# Replacements in a minibinder against a rhodanese domain-containing protein

The starting design is a helical minibinder of 63 residues: QNFTEKQREMLRRYLAERREIREEYEDPEEAEAEIDNYLRFLTGEYIDDDEEFEEVYQWIKSQ

Its target is a rhodanese domain-containing protein, or possibly one domain of it: MLPLITRDELRDGLETGTLVAVDTMPTAYYEKEHLPGAVNIPGFPYEQAAGSTDRHAPVVLPDRSADIVVYCANAPCRNSEFVGARLIELGYPNVRKYREGIEDWVAAGLPTVAAP

Backbone model:
Amino acid sequence: MLPLITRDELRDGLETGTLVAVDTMPTAYYEKEHLPGAVNIPGFPYEQAAGSTDRHAPVVLPDRSADIVVYCANAPCRNSEFVGARLIELGYPNVRKYREGIEDWVAAGLPTVAAP
Amino acid sequence: QNFTEKQREMLRRYLAERREIREEYEDPEEAEAEIDNYLRFLTGEYIDDDEEFEEVYQWIKSQ
């Protein structure tokens, strides 16, 4: 249901600072590897994704007008759809999904970062 | 709680969700990828230790 963004458009937006990437993996996965500059809103367990979004969004997404891209592991991964839907309900109007996720990013040879 | 009780709860949750995913997804390859996503995330909820994680993940996956 979320509008989609391509890998190349996301890469360009991250390089120019015009997009905010939201990693919806469980925090342990985010800490090991995420897109450069991404913030984390864990979207698992699915029944807790809305509550997780409510708690994290004010801290990690203080600008409601930001152009936001949610992602998770791969195309069938559902985390980002749950988090993204809740962000829209919370009043973030500009949310897109990078459907192919971090596995596609890594397969394309693009850099990732880890938390210490 | 001992290893067996945690594994039984995890297996029950995994098998239930695996069935739902196989019914929901039209593409079997996407279904199997999401089932693996689910199992990894589920295992991480119960197990912090990397070696124990892999052992339990593989055991559940083989069921």
């Amino acid at each position: 249901m979320l509008p989609l963004i391509t890998r190349d458009e996301l890469r360009d937006g991250l390089e120019t600072g015009t997009l905010v990437a939201v990693d919806t993996m469980p925090t342990a996965y985010y800490e090991k590897e995420h897109l450069p500059g991404a913030v984390n809103i864990p979207g698992f367990p699915y029944e807790q994704a809305a509550g997780s979004t409510d708690r994290h969004a004010p801290v990690v997404l203080p600008d409601r007008s930001a152009d936001i891209v949610v992602y998770c592991a791969n195309a069938p991964c559902r985390n980002s759809e749950f988090v993204g839907a809740r962000l829209i309900e919370l009043g973030y109007p500009n949310v897109r999904k990078y459907r192919e996720g971090i596995e596609d990013w890594v397969a394309a040879g693009l850099p990732t970062v880890a938390a210490p | 709680q001992n290893f067996t009780e945690k594994q039984r709860e995890m297996l029950r949750r995994y098998l239930a969700e695996r069935r739902e995913i196989r019914e929901e997804y039209e593409d079997p390859e996407e279904a199997e990828a999401e089932i693996d996503n689910y199992l990894r995330f589920l295992t991480g909820e119960y197990i912090d230790d990397d070696e124990e994680f892999e052992e339990v993940y593989q055991w559940i996956k083989s069921q």

Binder helix 2 supplies most of the interface. Its Y38 and F41 lie against a largely hydrophobic patch around target F44, while E34 joins E17 and E24 of helix 1 in pairing with target R78. Nearby, binder Y25 and E30 rest against target P76. All structures and outcomes here are computed predictions, untested by experiment.

## A33->I

Binder A33, in helix 2, only grazes target P76. With isoleucine there, the design comes out ahead in the prediction and becomes the running best. I33 sits against the proline ring, probably filling space that a methyl group leaves open.

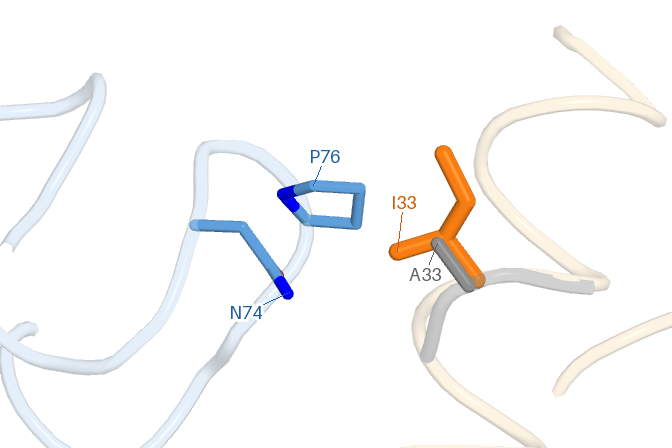
A33->I beside target N74 and P76, with the old side chain gray, the new one orange and target residues blue. Dashes in these pictures mark polar contacts in a single prediction; the text goes by what most predictions agree on, which may be fewer bonds.

## E34->K

In helix 2, binder E34 forms a salt bridge with target R78, hydrogen-bonds to target Y46 and touches target P76 and C77. Lysine brings a large predicted loss against the running best. The binder cannot be placed reliably, plausibly because a positive charge now faces the arginine.

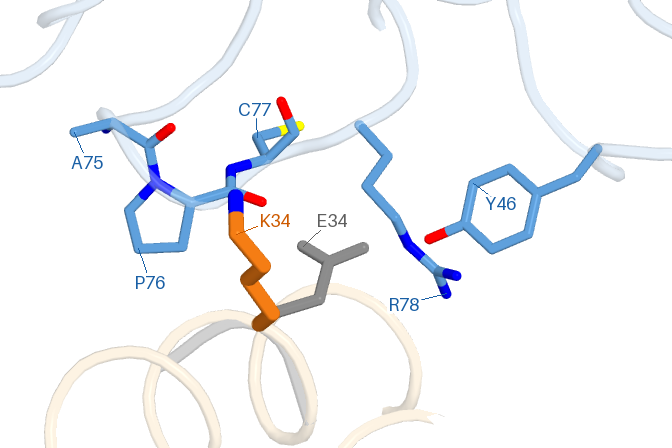
E34->K laid onto the earlier pose, with target Y46, P76, C77 and R78.

## Y38->R and F41->W

Both replacements fall in helix 2, where Y38 contacts target F44 and Y46, and F41 nestles among target M25, P26, Y29, F44 and C77. The design comes out far behind in the prediction, with no dependable binding arrangement. Arginine may put charge against a nonpolar surface, or tryptophan may be too bulky; the effects cannot be separated.

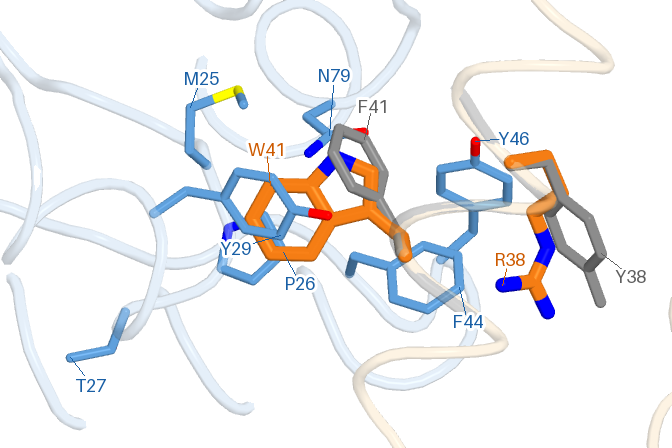
Y38->R and F41->W overlaid on the earlier pose, with target M25, P26, Y29, F44 and Y46.

## N37->A and E45->D

Along helix 2, binder N37 hydrogen-bonds to target N74, and E45 leans on target F44 and P45. Together these replacements are expected to reduce affinity sharply. The binder's position becomes uncertain. Alanine cannot make the side-chain hydrogen bond and aspartate has less reach, so either could contribute.

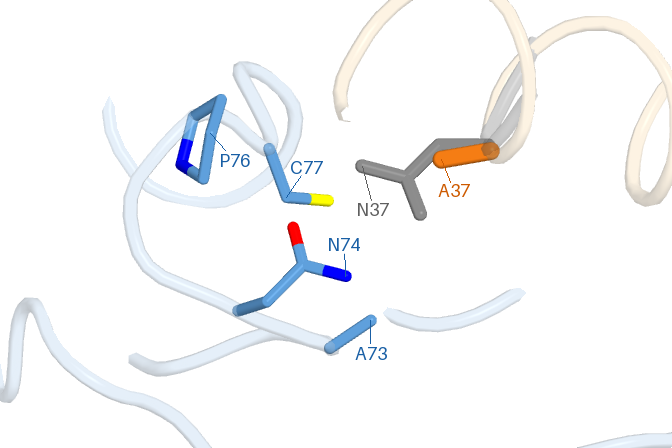
N37->A laid onto the earlier pose, near target A73, N74, P76 and C77.

## F41->N and E45->V

Binder F41 occupies the patch around target M25, Y29 and F44, while E45, a helical turn along, meets target F44 and P45. This design is predicted to destabilize the complex severely, and no trustworthy pose emerges. A small polar amide probably covers the patch poorly, though the valine may also matter.

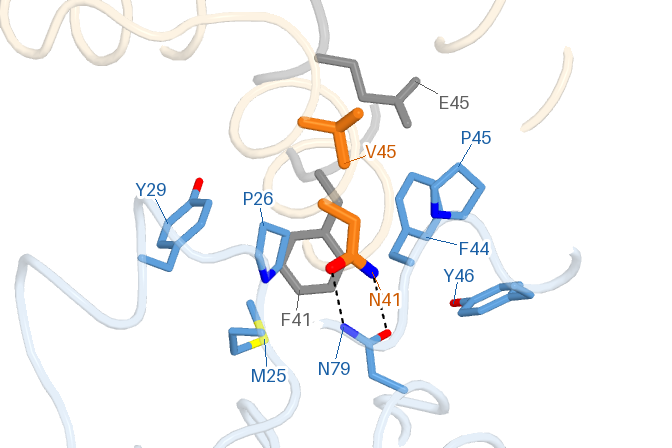
F41->N and E45->V with target M25, P26, Y29, F44 and P45.

## K61->R

Binder K61, in helix 3, has no lasting contact with the target. Arginine comes out about level in the prediction and is not carried forward. It makes no lasting contact either, which likely explains the tie.

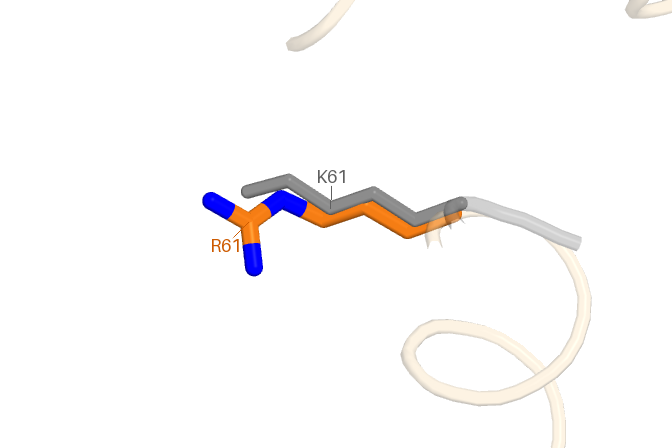
K61->R, with no target residue near enough to draw.

## E24->W and E30->W

Binder E24 in helix 1 pairs with target R78, and E30 in helix 2 pairs with target R99 while touching target P76. The two tryptophans give a large predicted loss and leave the binding mode unresolved. Neither can form a salt bridge, and their bulk may add to the cost.

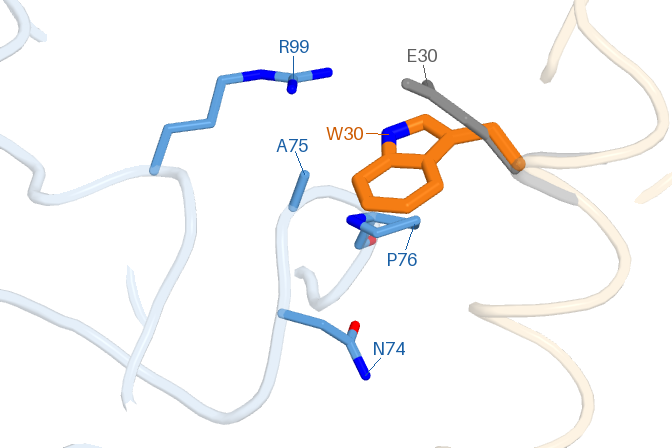
E30->W superimposed on the earlier pose, with target N74, A75, P76 and R99.

## N37->D

This replacement turns binder N37, the hydrogen-bond partner of target N74, into an acid of similar size. The design falls far behind the running best in the prediction, without a reliable placement. Since the shape hardly changes, the site may need a hydrogen-bond donor or may tolerate negative charge poorly.

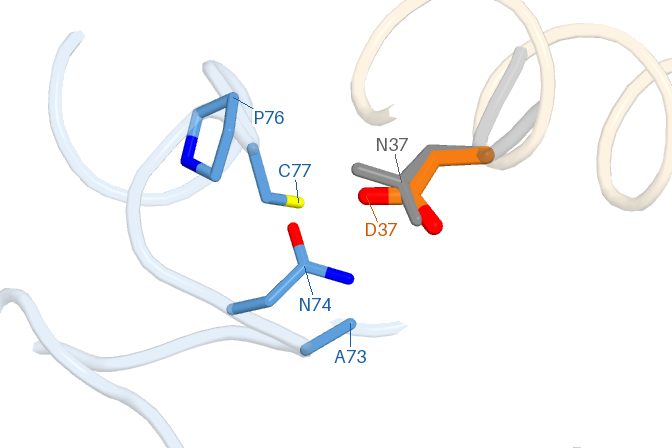
N37->D laid onto the earlier pose, beside target A73, N74, P76 and C77.

## E24->K

Here binder E24, salt-bridged to target R78, is replaced alone. Lysine is expected to reduce affinity greatly, and the modelled complex is too uncertain to show contacts. Exchanging attraction for repulsion at the arginine is the likely cause.

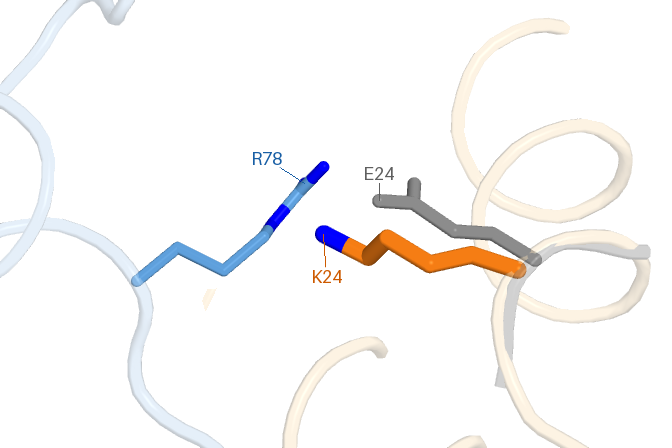
E24->K overlaid on the earlier pose, with target R78.

## E34->D

Aspartate keeps the charge of binder E34, which bonds with target Y46 and R78, on a side chain one carbon shorter. The result is a large predicted loss, with no well-defined pose. Taken with the lysine design, this suggests that the position needs both negative charge and glutamate's reach.

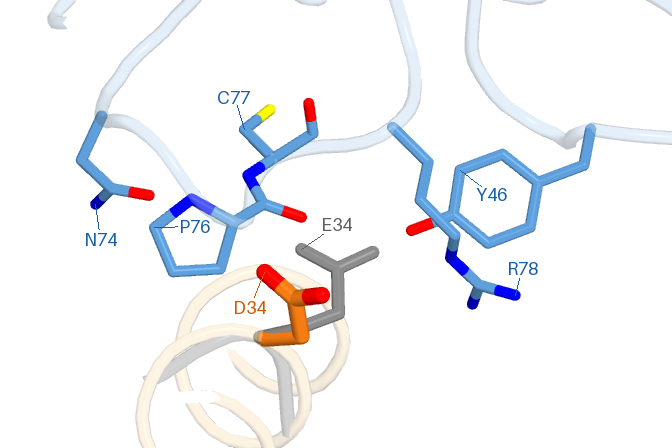
E34->D laid onto the earlier pose, with target Y46, P76, C77 and R78.

## Y25->D

Binder Y25, in the loop after helix 1, hydrogen-bonds to the backbone of target P76 and lies against that proline and target R78. Aspartate is predicted to destabilize the complex greatly. D25 loses touch with the target, binder E17 and E24 lose their salt bridges to target R78, and E34 loses its hydrogen bond to target Y46. Instead, binder M10 meets target P45, R40 pairs with target E103, and F41 reaches target N79. The tyrosine appears to help set the binder's orientation.

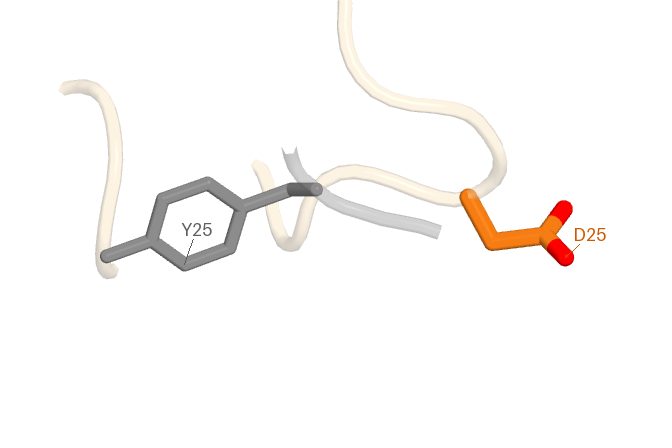
Y25->D with the old binder laid onto the new pose and no target residue close enough to draw.

## Y38->E and E45->W

Binder Y38 rests on target F44 and Y46, and binder E45 on target F44 and P45. The design comes out far behind in the prediction. E38 still touches both aromatic residues and adds a hydrogen bond to target Y46, while W45 touches only target P45. The new bond may not repay the loss of ring packing, but the tryptophan could share the blame.

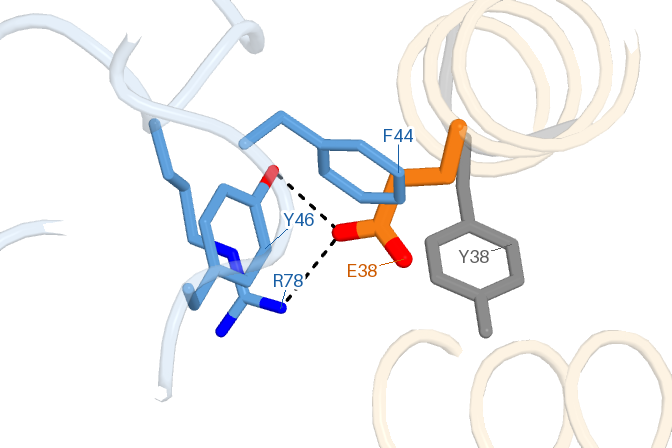
Y38->E with target F44, Y46 and R78.

## E17->F

From helix 1, binder E17 forms a salt bridge with target R78. Phenylalanine gives a predicted loss. Its ring finds target Y46, but the salt bridge is gone, and target R78 also loses its pairing with binder E34 and its contact with binder Y25. E17 may help hold the arginine where these neighbors can reach it.

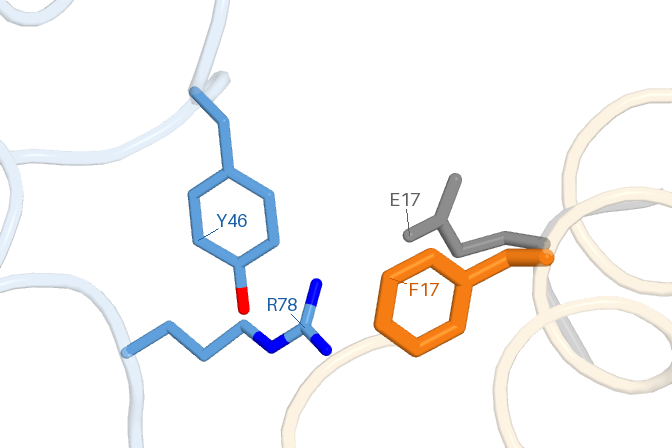
E17->F with target Y46 and R78.

## F41->M and G44->N

In helix 2, binder F41 contacts target M25, P26, Y29, F44 and C77, whereas binder G44 has no consistent partner. The pair is expected to enhance affinity, and both replacements join A33->I in the running best. M41 gives up target C77, keeps the rest, and adds target Y46 and N79, plus a backbone hydrogen bond to target Y29. Binder N44 also settles against that tyrosine. Flexible methionine may fit the patch more closely while asparagine extends the interface, but neither can be credited alone.

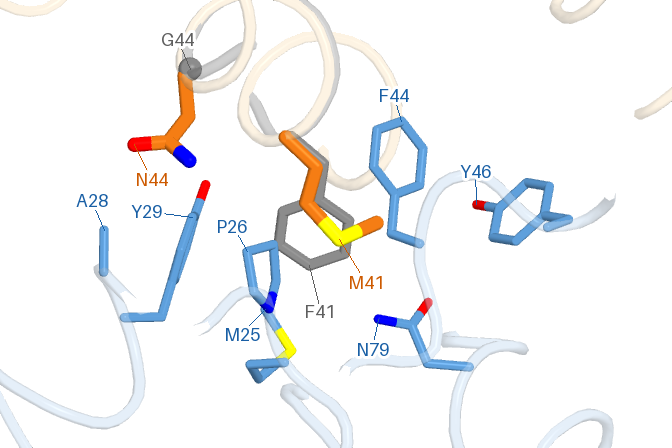
F41->M and G44->N with target M25, P26, Y29, F44, Y46 and N79.

## Y25->L and N44->I

Binder Y25 engages target P76 and R78, and binder N44 touches target Y29. This design comes out behind the running best in the prediction. I44 spreads over target P26, A28 and Y29, but L25 makes no stable contact, and binder M41 loses both its packing and its hydrogen bond with target Y29. These losses probably outweigh the isoleucine's wider coverage.

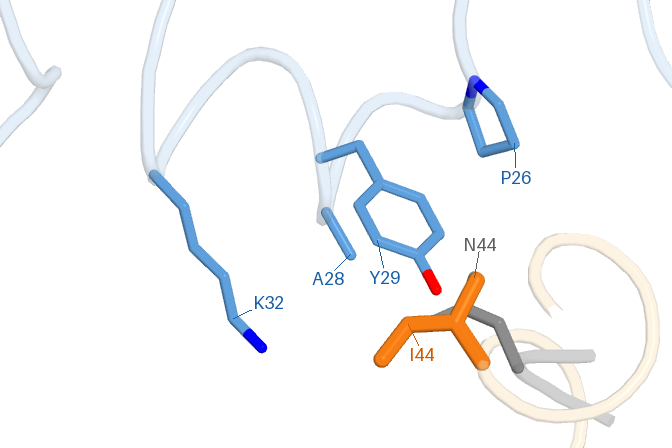
N44->I with target P26, A28, Y29 and K32.

## M41->L and L42->M

Binder M41 spans the hydrophobic patch, while its helix 2 neighbor L42 just brushes target F44. Swapping them brings a large predicted loss. L41 retains only target P26, Y29 and F44, and M42 remains marginal. Farther off, binder E17 leaves target Y46, and E24 loses its salt bridge to target R78. Branched leucine may fit less well, although its effect is not isolated.

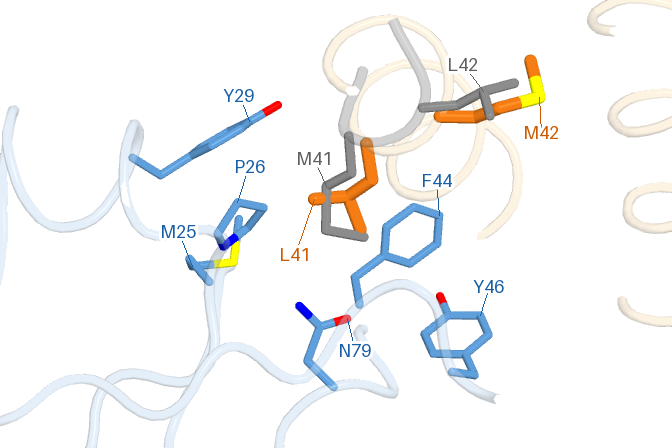
M41->L and L42->M with target M25, P26, Y29, F44, Y46 and N79.

## A33->I, F41->M and G44->N together

The best design overall carries these three replacements and comes out far ahead of the start in the prediction, with a confidently modelled interface: QNFTEKQREMLRRYLAERREIREEYEDPEEAEIEIDNYLRMLTNEYIDDDEEFEEVYQWIKSQ

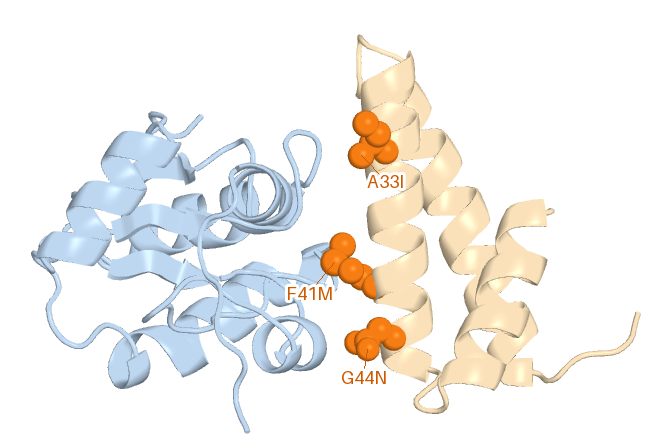
The final complex, with the target pale blue, the binder pale orange and side chains that differ from the start as orange spheres.

The predictions favor glutamates at binder positions 17, 24 and 34 around target R78, a tyrosine at 25 and a nonpolar isoleucine at 33 against target P76, and a neutral amide at 37 facing target N74. At the hydrophobic patch, they favor binder M41 together with N44. Binder E30, Y38 and E45 also seem worth keeping, though each is replaced only alongside another residue.

The predictions disfavor reversing or removing charge near target R78, shortening binder E34, and placing aspartate at binder positions 25 or 37. Designs with tryptophan, asparagine or leucine at 41 also fare poorly, each in combination with a second replacement, which suggests that the patch prefers a nonpolar side chain of a particular shape.